# Fitting a minibinder to the Gp138 N-terminal domain

How can a small protein cover an oily patch while accommodating the charges around it? That is the problem posed by this site on the phage protein Gp138 N-terminal domain-containing protein, where a helix displays nonpolar side chains among polar ones, close to an acidic strand.

Target sequence: MSKGTQFTEALIRNIKLSLHVAAPAVVKKYDSGAHTADVEPLFMSADSDGNLDEWPLIEDANVLKHVGDLNVGDVVLLNFADRALDEMNGSEKFDPDSTRTHDLTDAFVVGVIE

Starting minibinder: SYLYMIKRTIEKLKKEKSNNLKFAYMMEIGALIARGEEEEGDKKYDQLWDAMGKVLNEVKPKESNDEIFSRLADAMEKVLNAN

Co-folded model of the target and the binder:
């Protein structure tokens, strides 16, 4: 395999791994007043040498209204939005005004697994 | 030379705000390196492959795309500016 092909494969791999869709996570902190949770994804990622890296803590993830209150230690499912949510205001349509896509910081807690 | 064109493309990459366009500039740089290897005998082309590969193989889950592209630009510039 040529170095150019190796480079292209590595670049594509990095793009795919940076697109977050869904992840299981454990609740580390719950704020009932804000309806937010600090959640730690359960995945680990291997680098090219086989070393495992933990995913970062996600702070202040919005908990969907119907999910209700969470307890520390709950295992939840996260969904990551297509685009940045910073400009979301009720039912108004908005420009995301950001280049973020499928970013860890744009997570919702959508349900309790256990 | 292709090294000069690569340097100019890195400058475009560093100014670009769109991640999709940063990706496109990285693909252009890869194509220029490949052409330079075929038409020129400079050891810097192989060094550029190695520098970019090292960055991409060491990416951590916490790194943003902007951080990754910044490290790629810096690594390539070190190769191009070496005597």
């Amino acid at each position: 395999m040529s170095k150019g092909t190796q480079f292209t494969e590595a670049l594509i791999r990095n793009i795919k791994l940076s697109l977050h869709v869904a992840a299981p996570a454990v609740v580390k902190k719950y704020d009932s007043g804000a309806h937010t949770a600090d959640v730690e994804p359960l995945f680990m990622s291997a680098d090219s040498d086989g070393n495992l890296d933990e995913w970062p803590l996600i702070e202040d993830a919005n908990v969907l209204k119907h999910v209700g209150d969470l307890n520390v230690g709950d295992v939840v499912l996260l969904n990551f939005a297509d685009r940045a949510l910073d400009e979301m205001n009720g039912s108004e349509k908005f420009d995301p005004d950001s280049t973020r896509t499928h970013d860890l910081t744009d997570a919702f807690v959508v349900g309790v697994i256990e | 030379s292709y090294l000069y064109m690569i340097k100019r493309t890195i400058e475009k990459l560093k100014k670009e705000k769109s991640n999709n366009l940063k990706f496109a500039y990285m693909m252009e740089i890869g194509a220029l390196i490949a052409r330079g290897e075929e038409e020129e005998g400079d050891k810097k082309y192989d060094q550029l492959w190695d520098a970019m590969g090292k960055v991409l193989n060491e990416v951590k889950p916490k790194e943003s795309n902007d951080e990754i592209f910044s490290r790629l630009a810096d690594a390539m510039e070190k190769v191009l500016n070496a005597n």

All structures and effects on binding described here are computed predictions, not measurements.

At the start, binder helix 2 (F23, M26, M27) and helix 3 (W49, M52, L56) cover target F7, L11 and their neighbours. Binder D46 and D50 pair with target K3, while the loop after helix 3 reaches target D47, D53, W55 and P56. Each mutant is built on the current lead, initially this starting design.

## Helix 3 and the adjoining loop

The first mutant combines W to L at position 49, K to D at position 60 and P to E at position 61. Benchmarked against the current lead, it ranks far lower for predicted binding. Originally, binder W49 rests on target K3, G4 and F7, binder K60 forms salt bridges with target D47 and D53, and binder P61 lies against target D53 and W55. The mutant cannot be placed reliably on the target. Shrinking an aromatic side chain and bringing acids near other acids could both hurt, but their effects cannot be separated. None of the replacements is kept.

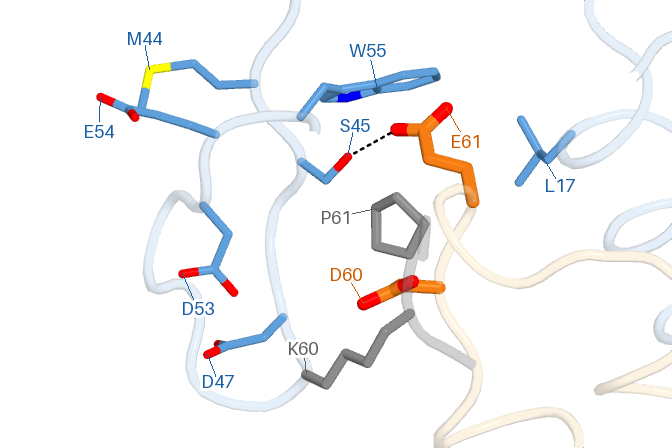
Binder replacements P to E at position 61 and K to D at position 60 near target D47, D53 and W55, with old side chains gray, new ones orange and target residues blue. Only one of the repeated predictions is pictured each time, with dashes for its possible hydrogen bonds; some don't hold up in repeat predictions, and the text doesn't count them.

With E to S installed at position 58, the design is expected to be a roughly equivalent binder. Neither side chain touches the target consistently. Binder K60 loses its salt bridge to target D47, which suggests that this pairing is dispensable. The lead keeps E58.

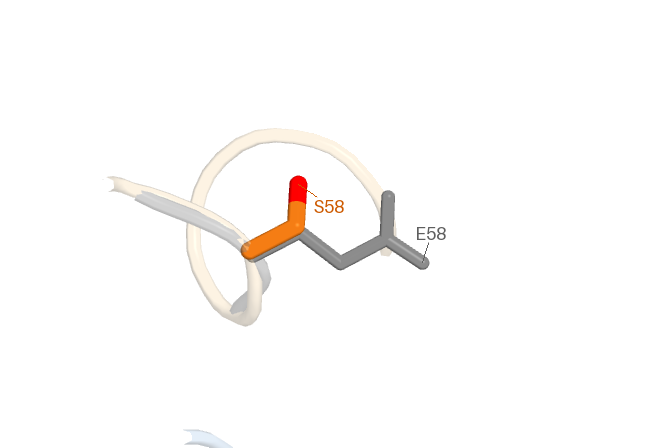
E to S at binder position 58, with no target residue close enough to draw.

The predicted effect of D to L at position 46 is weaker binding. Binder D46 lies against target K3 and forms a salt bridge with it, whereas the mutant has no dependable bound arrangement. Leucine cannot pair with a charge, but without new contacts to inspect, the cause of the decline remains open. D46 stays.

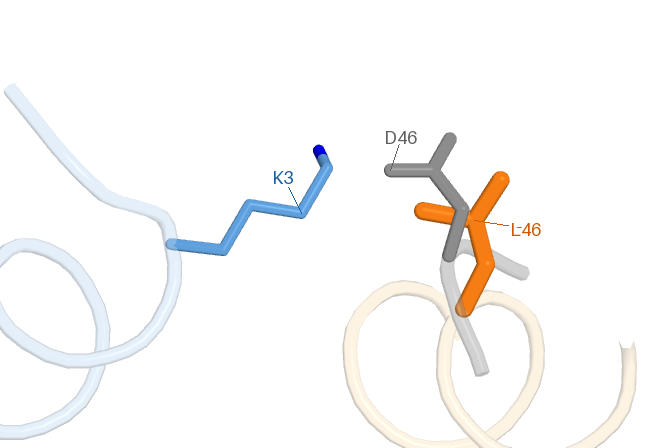
D to L at binder position 46, beside target K3.

Under G to I at position 53, predicted binding is improved. The glycine makes no lasting contact, but isoleucine reaches target K3, Q6 and F7. In the loop, binder P61 also gains contact with target E54, and binder K62 with target W55. The new side chain probably fills vacant space beside the aromatic ring, and replacing a flexible glycine may steady the helix. This mutant becomes the current lead.

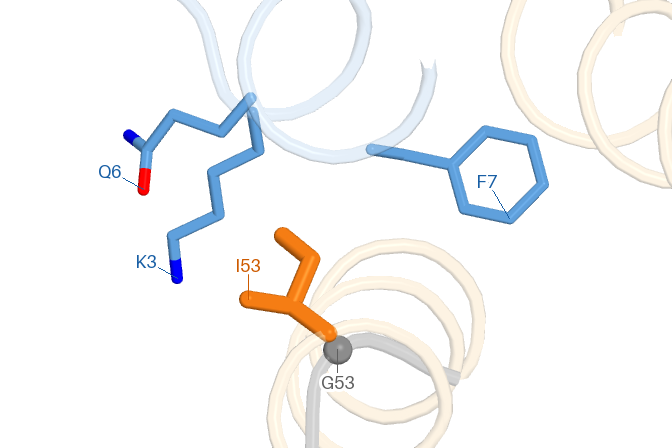
G to I at binder position 53, with target K3, Q6 and F7.

## Side chains facing target F7

Compared with the current lead, the mutant carrying M to F at position 26 ranks lower for predicted binding. Binder M26 fits against target F7 and L11, while phenylalanine only grazes them. Binder V59 gains contact with target N14, but the loop's recent contacts with target E54 and W55 disappear. A rigid ring seems less able to follow this surface than a flexible methionine, so M26 remains.

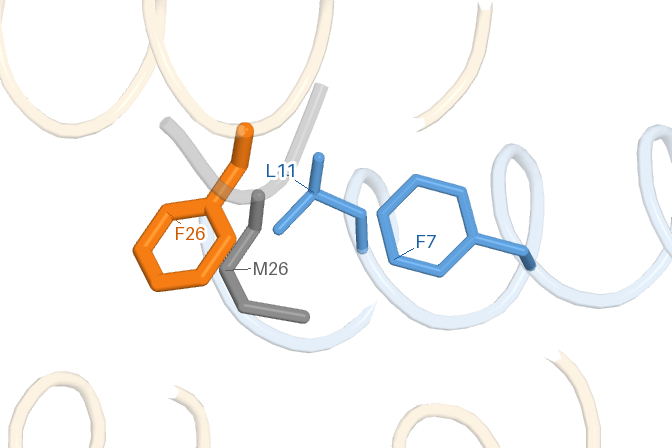
M to F at binder position 26, with target F7 and L11.

With M to L at position 52, the design is predicted to be about as good a binder as the lead. Both side chains sit against target F7. They are similar in size and nonpolar character, which may be all this spot requires. The replacement is not adopted.

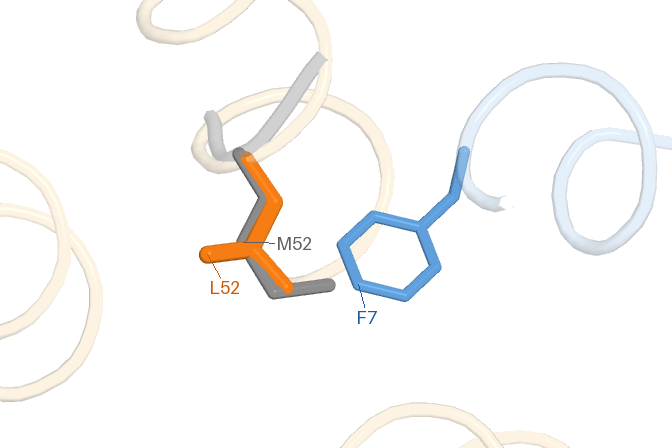
M to L at binder position 52, beside target F7.

## The polar rim

The expected effect of K to R at position 60 is that binding gets neither stronger nor weaker. Binder K60 pairs with target D47 and D53 and also lies against the latter. Arginine keeps only the salt bridge to target D53, and binder K62 loses contact with target W55. A positive charge that reaches target D53 appears sufficient. The lead retains lysine.

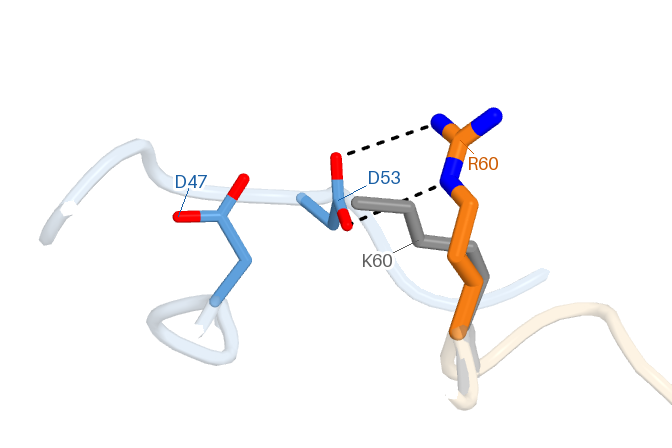
K to R at binder position 60, with target D47 and D53.

Predicted binding is essentially preserved under D to M at position 46. Methionine still lies along target K3 but gives up the aspartate's salt bridge, so that charge pair looks optional. The contacts do not explain why methionine is tolerated when leucine, tested on the earlier lead, is not. D46 is again retained.

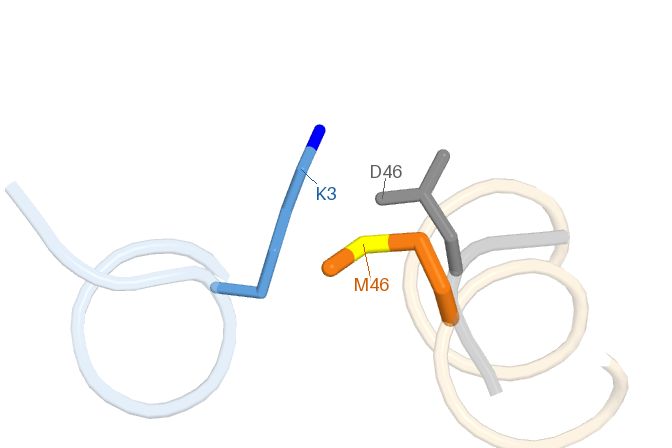
D to M at binder position 46, beside target K3.

Set against the current lead, the mutant with N to L at position 65 ranks about equally for predicted binding. Binder N65, in helix 4, only brushes target S18, whereas leucine settles against target I15 and S18. Binder V59 gains target N14, but binder M26, K60 and P61 lose their contacts with target L11, D47 and E54, respectively. The gains and losses may cancel, and the lead is unchanged.

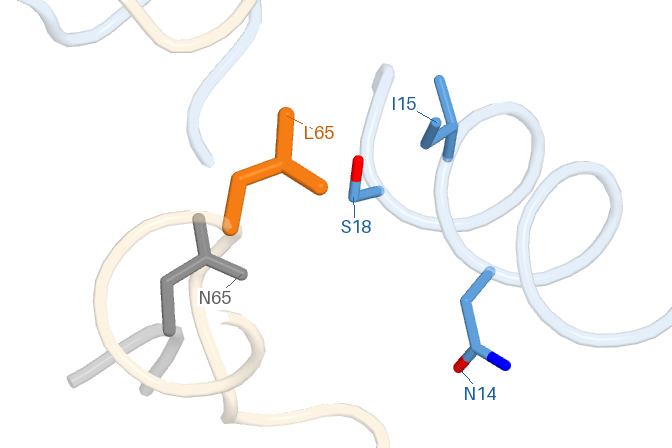
N to L at binder position 65, with target N14, I15 and S18.

With D to S at position 50, the design is expected to be a comparable binder. The aspartate's salt bridge to target K3 becomes a hydrogen bond from serine. A neutral polar partner seems adequate here, perhaps because binder D46 still supplies a negative charge nearby. The lead keeps D50.

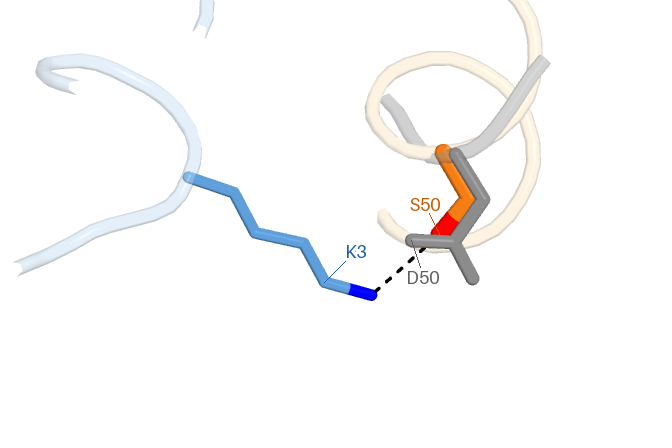
D to S at binder position 50, beside target K3.

The predicted effect of N to R at position 65 is stronger binding. Where asparagine hardly meets target S18, arginine lies along target I15, S18 and L19 and hydrogen-bonds to target T101, including its backbone. Binder F23, N57 and V59 gain contacts with target I12, S48 and N14, respectively, while binder M26, P61 and K62 lose target L11, E54 and W55.

Since leucine also reaches target I15 and S18 without a predicted benefit, arginine's advantage probably comes from its greater length and hydrogen-bonding tip. This mutant becomes the current lead.

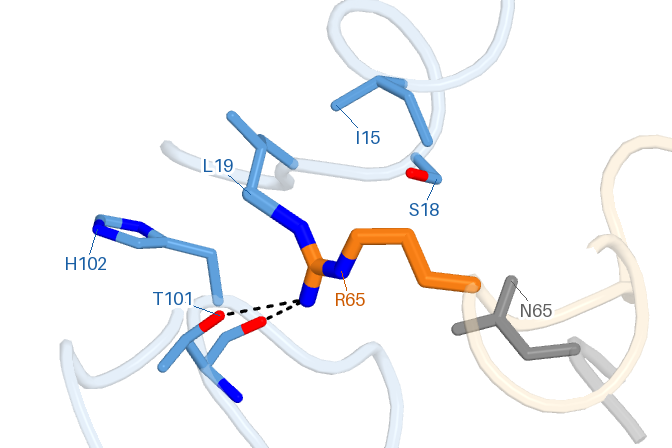
N to R at binder position 65, with target I15, S18, L19, T101 and H102.

## Helix 2 and the periphery

Under the combination of F to L at position 23, M to L at position 27 and K to S at position 62, predicted binding is improved. Binder F23 touches target L11 and I12, and leucine keeps only L11. Binder M27 skims target T8 and L11, and its replacement skims just L11. At binder position 62, serine rests on target P56 as lysine does. These contacts do not account for the gain, and no single replacement can be credited. All three are carried into the new lead.

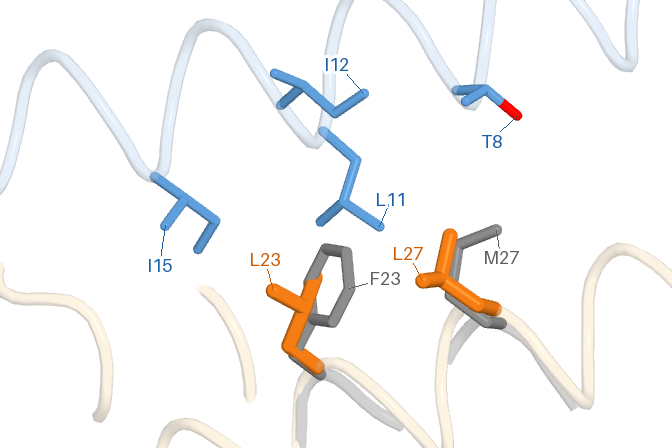
F to L at binder position 23 and M to L at position 27, with target T8, L11, I12 and I15.

Benchmarked against this lead, the mutant with M to A at position 76 ranks about the same for predicted binding. Neither residue at this helix 4 position maintains contact with the target, which probably explains the tolerance. Binder M26 regains target L11 without an evident benefit, and M76 stays.

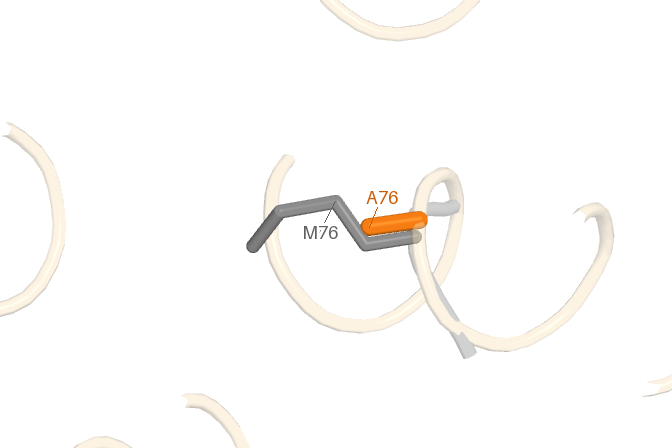
M to A at binder position 76, with no target residue close enough to draw.

With D to S at position 46, the design is expected to prove a roughly equivalent binder. A hydrogen bond to target K3 takes the place of the aspartate's salt bridge and packing. Like the methionine result, this suggests that negative charge is not essential at this position. The replacement is not carried forward.

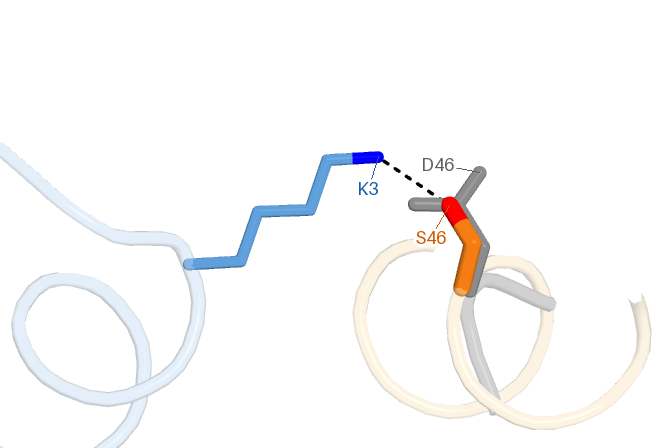
D to S at binder position 46, beside target K3.

## The loop and the nonpolar face

The computed effect of E to D at position 63 is much weaker binding. Both acids make only glancing contact with target S18, so direct contacts do not explain the size of the drop. Nearby, binder P61 shifts from target D53 to target S45. Shortening the side chain by one carbon may disturb the loop's shape, though that is an inference. E63 is retained.

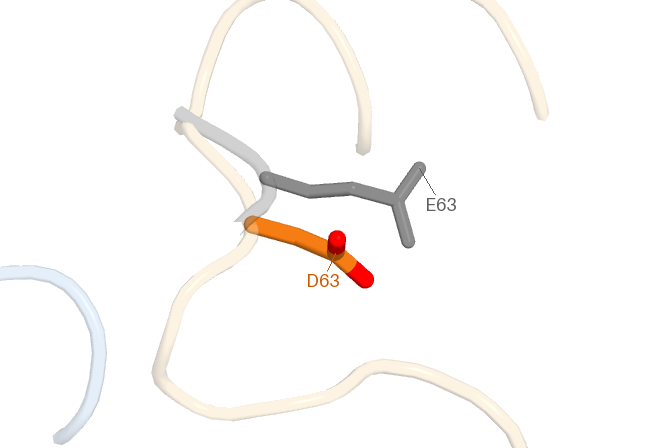
E to D at binder position 63, with no target residue close enough to draw.

Predicted binding is impaired under L to W at position 23. Leucine touches target L11, and tryptophan extends to target N14 and I15 as well. Binder M26 and I53 gain contacts with target L11 and Q6, and binder N57 hydrogen-bonds to target R13. However, binder V59 loses target N14, and binder R65 loses target I15 and L19. The bulky ring appears to compete for surface that its neighbours already use well. L23 stays.

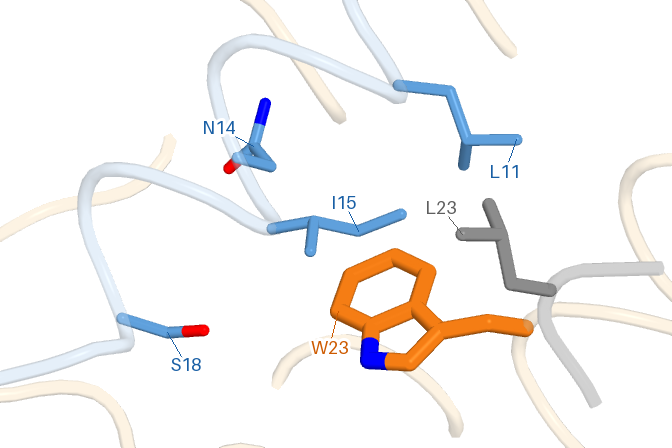
L to W at binder position 23, with target L11, N14, I15 and S18.

Relative to the current lead, the mutant with I in place of K at position 60 ranks lower for predicted binding. The lysine's salt bridge to target D53 gives way to a faint touch from isoleucine, and binder P61 also loses contact with that aspartate. Given that arginine is tolerated, the missing positive charge is a plausible cause. The lead keeps K60.

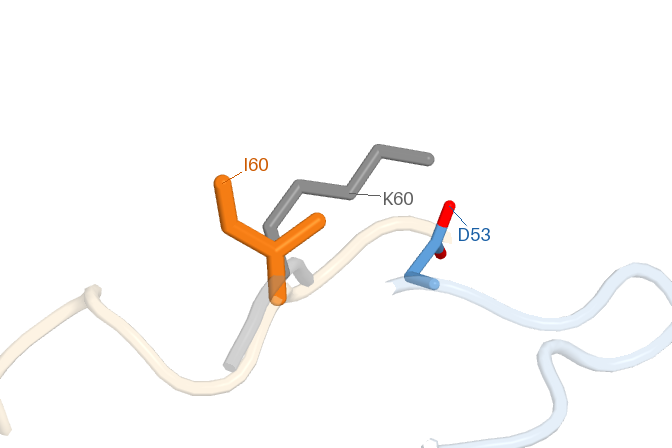
K to I at binder position 60, beside target D53.

## What this target wants from a binder

The best design carries L23, L27, I53, S62 and R65. It is predicted to bind far better than the starting design, with a confidently modelled interface.

Final sequence: SYLYMIKRTIEKLKKEKSNNLKLAYMLEIGALIARGEEEEGDKKYDQLWDAMIKVLNEVKPSESRDEIFSRLADAMEKVLNAN

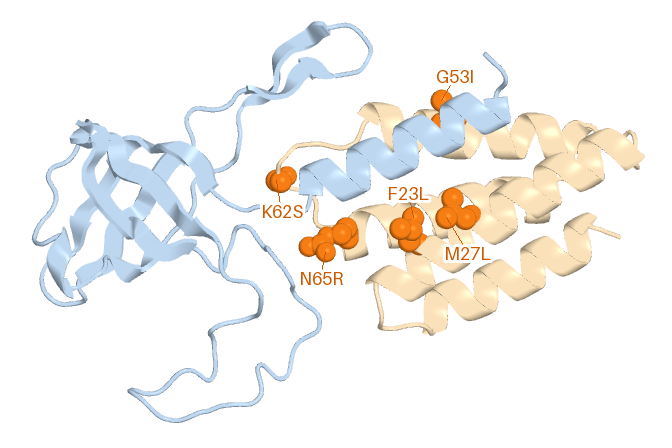
The final complex, with the target pale blue, the binder pale orange and side chains that differ from the start shown as orange spheres.

The predictions favor close nonpolar coverage of the target helix. Binder M26, W49, M52, I53 and L56 surround target F7, binder L23 and L56 cover target L11, and binder F69 meets target I15. Isoleucine is preferred over glycine at binder position 53, and either methionine or leucine serves at 52. Larger rings are disfavored, specifically phenylalanine at 26 and tryptophan at 23.

Around that core, the predictions favor a positive side chain at binder position 60 to meet target D53. They also favor arginine at 65, which in the final model lies on target I15 and L19 and hydrogen-bonds to target S18 and T101. The binder acids facing target K3 are more negotiable, since either can become serine individually, although leucine at 46 fares poorly.

The predictions argue against shortening binder E63 to aspartate, placing isoleucine at 60, or combining leucine at 49 with acids at 60 and 61. What they favor is a snug nonpolar core, edged by polar side chains that reach their partners.